# Mutating a nanobody against HisH

The surface this nanobody covers is a patch of loops and strands, with exposed aromatic rings, accessible backbone groups and two lysines. It belongs to HisH, a subunit of imidazole glycerol phosphate synthase from Oceanobacillus iheyensis.

Target: MIAIIDYGAGNIKSLQFALDKLNKHSIVTTEAAEIKQADSIILPGVGAFKDAMEAIRQLQLDSVIQEEAQKGKPILGICLGMQLFYEQSLENGDWEGLGLLKGSIKRISGEVKVPHMGWNTLDIQQASPLFDSKLENPYVYFVHSYAVSSFEENTLLASSQYGQLIPAIVQKGNITGMQFHPEKSGEFGIELLKRYEEMIR

Starting binder: EVQLVESGGGLVQPGGSLTLSCAASGFTLELEGTAWYRQAPGKKRELVAGISNDGSTFYMDSVKGRFTISRDNAKNSVYLQMNSLRAEDTAVYYCATIILRGGQLEDVWGQGTLVTVSS

Predicted structure:
């Protein structure tokens, strides 16, 4: 059973549809008991970092997410959900995240249009069960104005190039983040979710 | 209300060319990523080509070098130029975009336009 955390933001319907294609049962929940009983957690998100952290804290979900991750429960952060794993975001201020991953979030820089909205490729940075050594049509859908700007280099599995290096897939133990939306990334995105689910069994 | 409308499909001989159009209303394509998909009879819908908000493009290997995606911001439209068409390109072609509304990523799909490549 996969627990999808519903703190009021995220692309939950499309995500559940993608998991249904993989015959993976999920529940959408705000209940700590259901999160603790689940085999794995997905933390989705779109929108502002500050608003998401406030919603999570008002629901008192920050401690259960942190505790379950520290116990080794697999957790996947998607888009904003990945960013919430980090210690700090400078999105319209200076905000504390969940602190599961060391690093910070800053606005995308360079001579590019912000937000990064559309399709971009993944470049493999480390071997992983998530993908073959050569990627076929590795296009994924991005929608974000902020990106991981400081991070532990050994956590980077895949990146994209958009004005700067964009950490696209990160992993530290049981904690995995995808900056793009695999549920909106066609067959390649569904394959990534499939391999993720197989990996965390 | 938001809408995408495809046009330009038809019957063409192998080696021929077609231009598909995708016109948007109710939102601005320049602000969004847009892609073309196709669905051949009895097959799954597959991604063909895409264009991001910054104008960067991508193509599946099966169409790379033969198809070109472009955007005309003044006409709020995206185009797929298809050259050197083959029988295996026969499909219903759809344009799609993803918009952010009410905290959700919503798909906007066109109705599709049929391309038949046959002698």
């Amino acid at each position: 059973m996969i627990a999808i955390i519903d703190y009021g933001a995220g692309n939950i319907k499309s995500l559940q549809f993608a998991l249904d294609k993989l015959n993976k049962h999920s529940i959408v929940t705000t209940e700590a008991a259901e999160i603790k009983q689940a085999d794995s957690i997905i933390l989705p998100g779109v929108g502002a970092f500050k608003d998401a952290m406030e919603a999570i804290r008002q629901l008192q979900l920050d401690s259960v997410i942190q505790e379950e991750a520290q116990k080794g429960k697999p957790i996947l952060g998607i888009c904003l959900g990945m960013q919430l794993f980090y210690e700090q975001s400078l999105e319209n201020g200076d905000w504390e995240g969940l602190g599961l991953l060391k690093g910070s979030i800053k606005r995308i820089s360079g001579e590019v249009k912000v937000p990064h909205m559309g399709w971009n490729t993944l470049d493999i940075q480390q071997a992983s069960p998530l993908f073959d050594s050569k990627l076929e049509n590795p296009y994924v859908y991005f929608v974000h104005s902020y990106a991981v700007s400081s991070f532990e280099e050994n956590t980077l599995l895949a990146s994209s190039q958009y004005g700067q290096l964009i950490p696209a897939i990160v992993q530290k133990g049981n904690i995995t983040g995808m900056q793009f939306h695999p549920e909106k990334s066609g067959e390649f995105g569904i394959e990534l979710l499939k391999r993720y689910e197989e990996m965390i069994r | 209300e938001v809408q995408l409308v495809e046009s330009g499909g038809g019957l063409v001989q192998p080696g021929g060319s077609l231009t598909l159009s995708c016109a948007a209303s109710g939102f601005t394509l320049e602000l969004e990523g847009t892609a073309w998909y196709r669905q051949a009879p009895g097959k799954k819908r597959e991604l063909v080509a895409g264009i991001s908000n910054d104008g960067s493009t991508f193509y599946m290997d099966s169409v790379k070098g033969r198809f070109t995606i472009s955007r005309d911001n003044a006409k709020n439209s995206v185009y797929l130029q298809m050259n050197s068409l083959r029988a295996e390109d026969t499909a219903v072609y759809y344009c799609a975009t993803i918009i952010l509304r009410g905290g959700q990523l919503e798909d906007v799909w066109g109705q599709g336009t049929l391309v038949t490549v046959s002698s």

Residues are numbered sequentially along each chain, not by an antibody scheme. Every structure and change in binding here is predicted, and none is measured. Each mutant is built on and compared with the incumbent, the best binder so far.

## 1. Position 53

Problem: The binder's Asn53, in CDR2, hydrogen-bonds to the backbone of target Pro115 and Met117. What does threonine in place of Asn53 do?

Solution: Computed binding goes down. The model yields no reliable pose, so contacts cannot explain why.

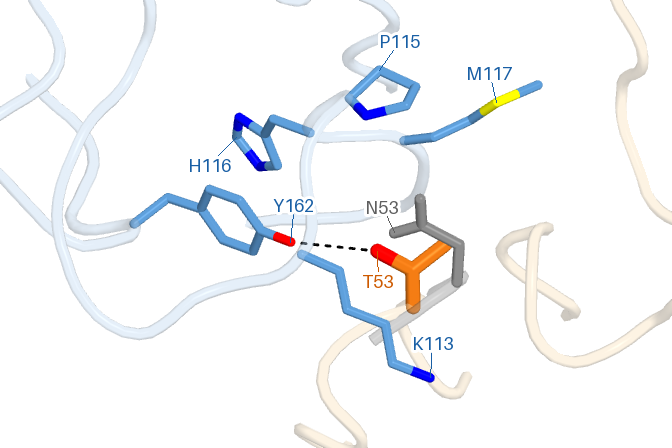
Threonine (orange) in place of Asn53 (gray), with target Pro115 and Met117 (blue). Throughout, dashed lines are the polar contacts of just the one model drawn; some don't hold up in repeat predictions, and the text doesn't count them.

## 2. Position 105

Problem: Leu105, in CDR3, nestles among target Asn11, Val46, Val143, His181 and Lys184. How does isoleucine in place of Leu105 fare?

Solution: The mutation is predicted to be neutral and is not kept. The Val143 contact and a backbone hydrogen bond to Lys184 disappear, but the remaining packing apparently suffices.

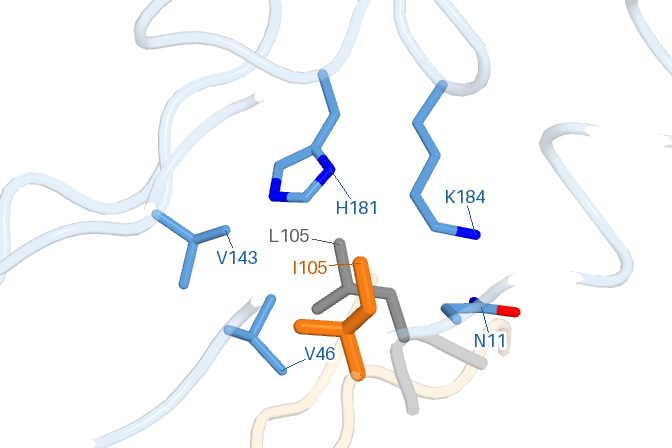
Isoleucine in place of Leu105, with target Asn11, Val46 and His181.

## 3. Position 103

Problem: Gly103, in CDR3, only grazes target Gly10 and Val46. What follows from aspartate in place of Gly103?

Solution: Predicted binding is stronger, and this mutant becomes the incumbent. Asp103 rests against target Ala9, probably adding contact where glycine has no side chain to offer.

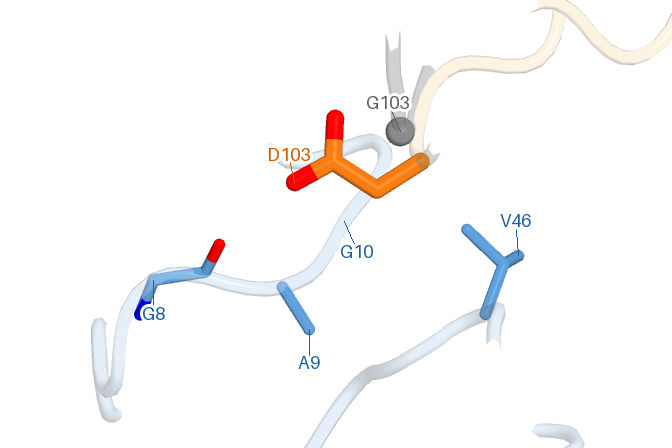
Aspartate in place of Gly103, with target Ala9 and Gly10.

## 4. Positions 52 and 104

Problem: The binder's Ser52 touches target Gly118 and hydrogen-bonds to the Trp119 backbone, while its Gln104 brushes target Gly10, Asn11 and Val46. What about histidine in place of Ser52 with asparagine in place of Gln104?

Solution: This mutant is expected to be a much weaker binder. His52 keeps serine's contacts and also lies against Trp119, Asn104 bonds to the Asn11 backbone, and binder Leu47 loses touch with Trp119. Histidine may crowd the site, but neither mutation is tested alone.

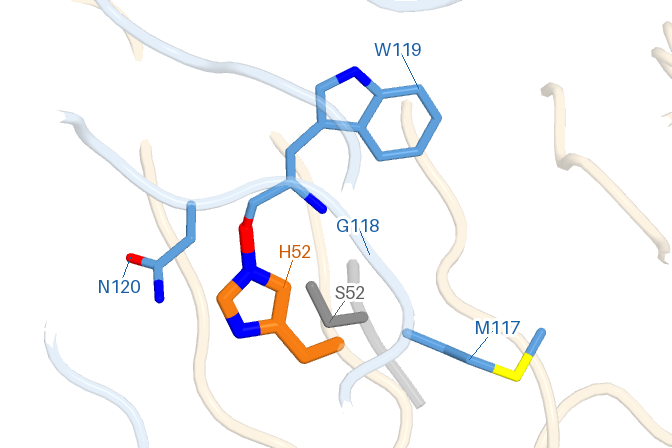
Histidine in place of Ser52, with target Gly118 and Trp119.

## 5. Position 33

Problem: Gly33, in CDR1, scarcely reaches target Met117 and Tyr141. What is the effect of leucine in place of Gly33?

Solution: Predicted binding is weaker. Leu33 contacts target Met117, Gly118, Trp119 and Tyr141, but binder Asn53 loses its hydrogen bond to target Pro115. The bulk may displace CDR2.

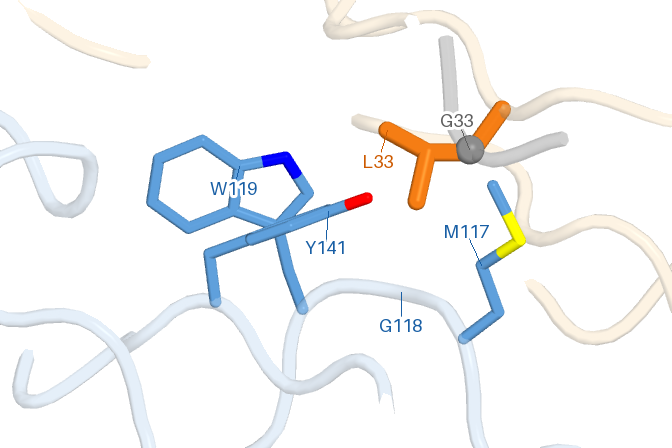
Leucine in place of Gly33, with target Met117, Trp119 and Tyr141.

## 6. Position 99

Problem: Ile99, in CDR3, makes no lasting target contact. How does glutamate in place of Ile99 compare?

Solution: Computed binding is about the same, and the incumbent stays. Despite shifts elsewhere, Glu99 also fails to engage the target, which probably explains the tolerance.

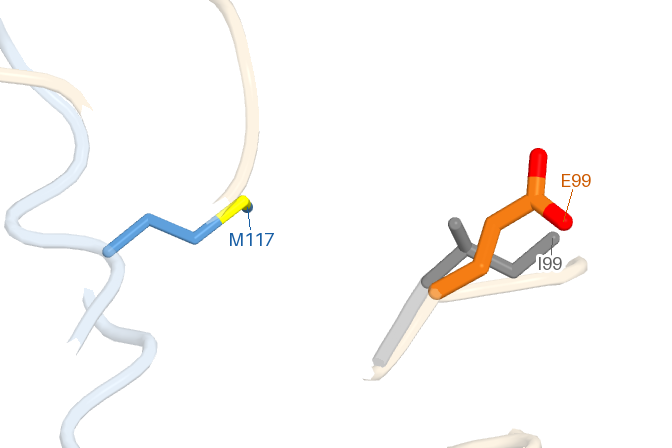
Glutamate in place of Ile99, with target Met117.

## 7. Position 54

Problem: Asp54, in CDR2, lightly touches target Lys113 and Tyr162. What happens with phenylalanine in place of Asp54?

Solution: The mutant is less likely to bind, by the model. The ring meets target His116 and Tyr162, but binder Ser52 loses its hydrogen bond to target Trp119, perhaps the more valuable contact.

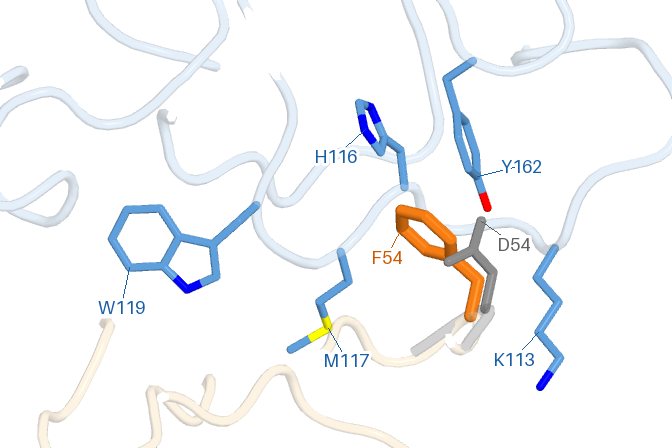
Phenylalanine in place of Asp54, with target His116 and Tyr162.

## 8. Position 33

Problem: The binder's Gly33 still skims target Met117 and Tyr141. What does arginine in place of Gly33 do?

Solution: It is predicted to be deleterious. Arg33 lies against target Gly118, Trp119 and Tyr141, while the backbone hydrogen bond between binder Asn53 and target Met117 breaks. As with leucine, bulk seems to disturb CDR2.

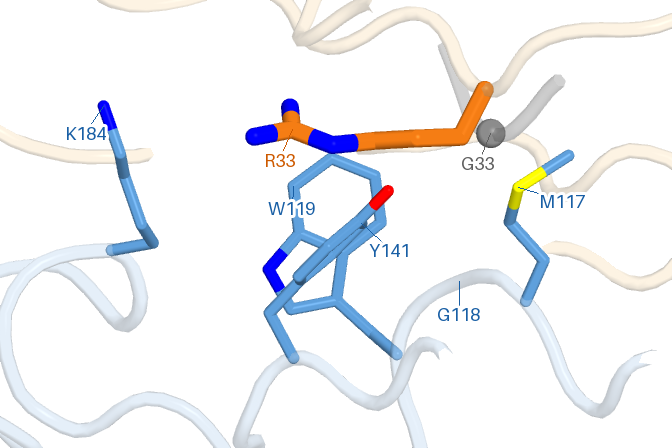
Arginine in place of Gly33, with target Gly118, Trp119 and Tyr141.

## 9. Position 54

Problem: The binder's Asp54 sits at the fringe of target Lys113 and Tyr162. How does methionine in place of Asp54 fare?

Solution: Computed binding goes down. Met54 contacts target Val112, Lys113 and Tyr162, yet binder Ser52 again loses its hydrogen bond. Both hydrophobic replacements also remove a negative charge near Lys113, which may contribute.

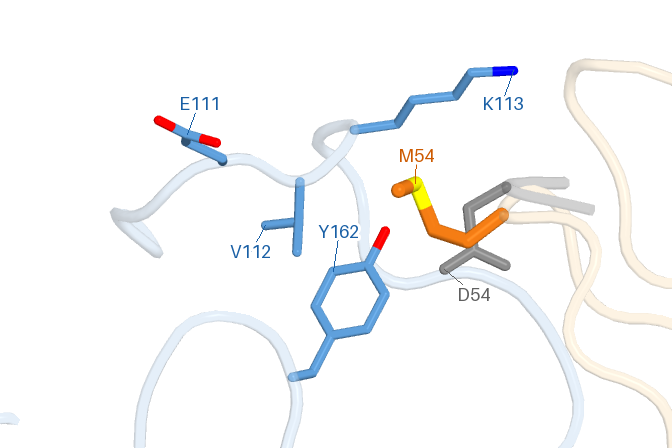
Methionine in place of Asp54, with target Val112, Lys113 and Tyr162.

## 10. Positions 98 and 99

Problem: The binder's Ile98 leans on target Tyr141 and Lys184, while its Ile99 has no stable partner. What comes of threonine in place of Ile98 with leucine in place of Ile99?

Solution: The mutant is expected to be a stronger binder, and both mutations are carried forward. Thr98 keeps both contacts, Leu99 stays unengaged, and binder Asp103 gains a backbone hydrogen bond with target Gly10. CDR3 may settle better, though neither mutation can be credited alone.

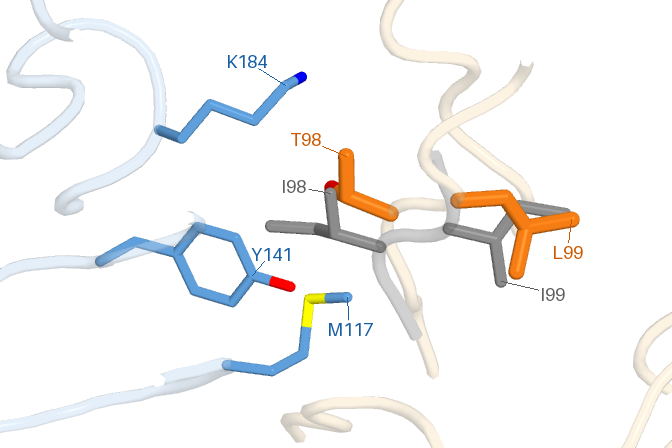
Threonine and leucine in place of Ile98 and Ile99, with target Tyr141 and Lys184.

## 11. Position 33

Problem: The binder's Gly33 now faintly touches target Met117, Gly118 and Tyr141. What about alanine in place of Gly33?

Solution: Computed binding goes up, giving a new incumbent. Ala33 meets target Met117 and Trp119, and binder Thr98 gains a hydrogen bond to target Lys184, although some packing elsewhere is lost. A methyl group apparently fits without costing Asn53 a bond, unlike leucine or arginine.

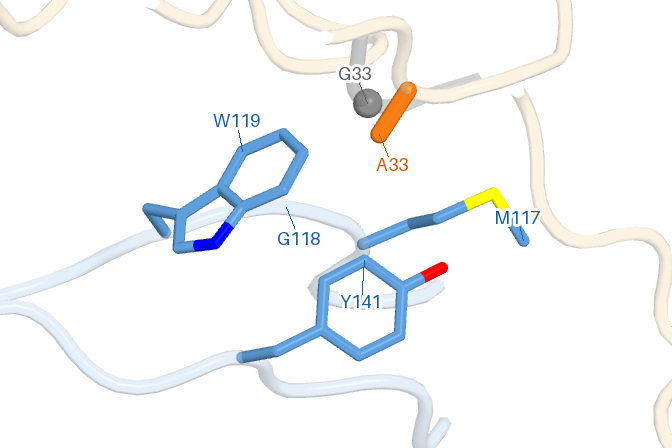
Alanine in place of Gly33, with target Met117 and Trp119.

## 12. Position 58

Problem: Phe58, in CDR2, lies against target Trp119 and Tyr139. What follows from glutamine in place of Phe58?

Solution: Predicted binding is weaker. Gln58 reaches both rings, but a polar amide probably suits them less than an aromatic face does. Binder Thr98 also loses its hydrogen bond.

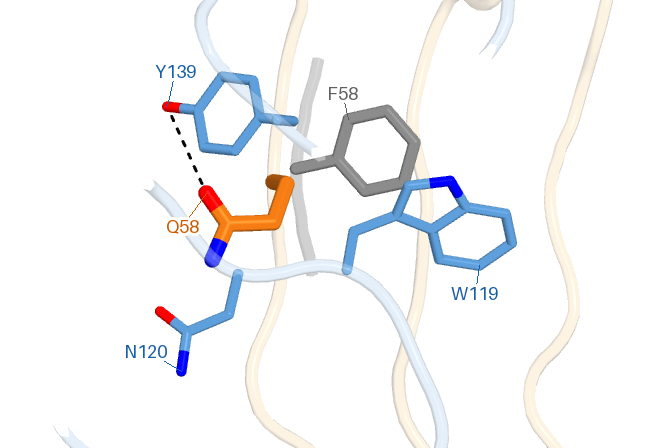
Glutamine in place of Phe58, with target Trp119 and Tyr139.

## 13. Position 52

Problem: The binder's Ser52 hydrogen-bonds to the backbone of target Trp119. How does asparagine in place of Ser52 compare?

Solution: The mutation is predicted to be beneficial and joins the incumbent. Asn52 keeps the bond and restores contact with target Gly118, while binder Met60 regains target Tyr139. A compact amide seems to add reach without crowding.

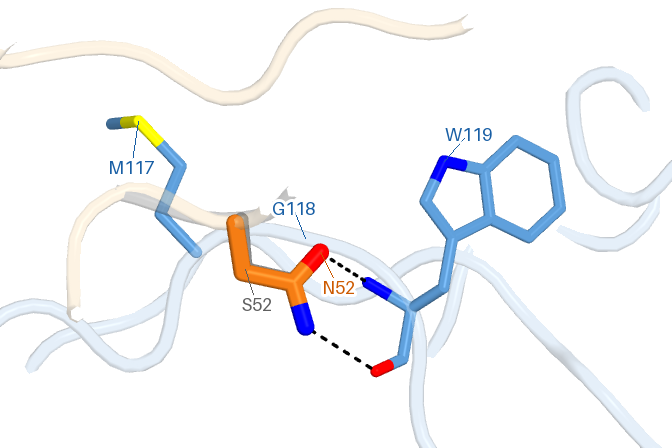
Asparagine in place of Ser52, with target Gly118 and Trp119.

## 14. Positions 58 and 107

Problem: The binder's Phe58 covers target Trp119 and Tyr139, and its Asp107 forms a salt bridge with target Lys184. What happens with leucine in place of Phe58 and tyrosine in place of Asp107?

Solution: By the model, this mutant is less likely to bind. Leu58 retains both neighbors, while Tyr107 trades the salt bridge for packing and a hydrogen bond to the Lys184 backbone. Losing the charge, the ring at 58 or both could be responsible.

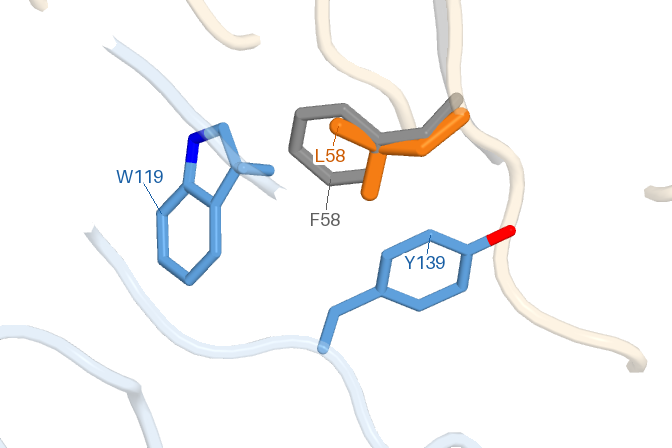
Leucine in place of Phe58, with target Trp119 and Tyr139.

## 15. Positions 53 and 59

Problem: The binder's Asn53 hydrogen-bonds with target Lys113, Pro115 and Met117, and its Tyr59 brushes target Tyr139. What about glutamate in place of Asn53 with methionine in place of Tyr59?

Solution: Computed binding goes down. Glu53 forms a salt bridge with Lys113 but lacks asparagine's hydrogen bonds, and Met59 has no persistent contact. The lost bonds are a plausible cause, though the mutations are not separated.

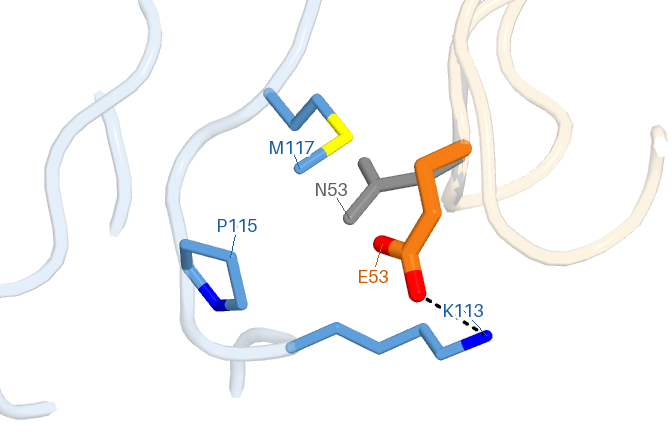
Glutamate in place of Asn53, with target Lys113, Pro115 and Met117.

## 16. Position 98

Problem: The binder's Thr98 touches and hydrogen-bonds to target Lys184. What does isoleucine in place of Thr98 do?

Solution: Predicted binding is essentially unchanged, so threonine stays. Ile98 contacts target Tyr141 and Lys184, and packing may offset the lost bond. Threonine alone is therefore a doubtful explanation for the gain in mutant 10.

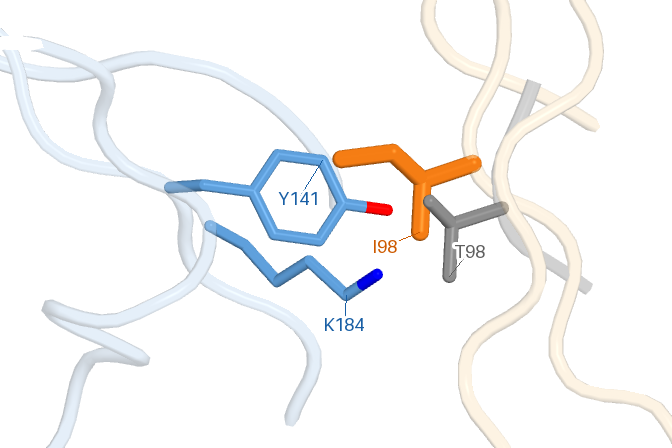
Isoleucine in place of Thr98, with target Tyr141 and Lys184.

## What this target wants

The best design is mutant 13, carrying Ala33, Asn52, Thr98, Leu99 and Asp103. Its predicted binding is far stronger than the starting binder's, and its interface is modelled with confidence.

Final binder: EVQLVESGGGLVQPGGSLTLSCAASGFTLELEATAWYRQAPGKKRELVAGINNDGSTFYMDSVKGRFTISRDNAKNSVYLQMNSLRAEDTAVYYCATTLLRGDQLEDVWGQGTLVTVSS

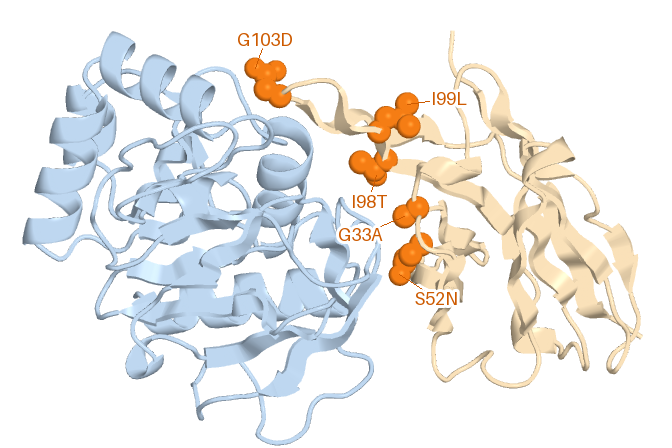
The final complex, with the target pale blue, the binder pale orange and the mutated side chains as orange spheres.

Along the target stretch from Lys113 to Trp119, the predictions favor compact polar side chains: asparagines at binder positions 52 and 53 to bond with the backbone, and aspartate at 54. They also favor a small alanine at 33, and phenylalanine at 58 against target Trp119 and Tyr139.

In CDR3, the favored design sets Asp103 beside target Ala9, a branched hydrophobic residue at 105 against target Val46 and His181, and Asp107 opposite target Lys184, though that salt bridge is never tested alone. Positions 98 and 99 appear more tolerant.

The predictions disfavor bulk at binder position 33, large hydrophobic residues at 54 and the replacements tried for Asn53 and Phe58. On this surface, extra packing does not appear to repay the loss of CDR2's hydrogen bonds to the target backbone.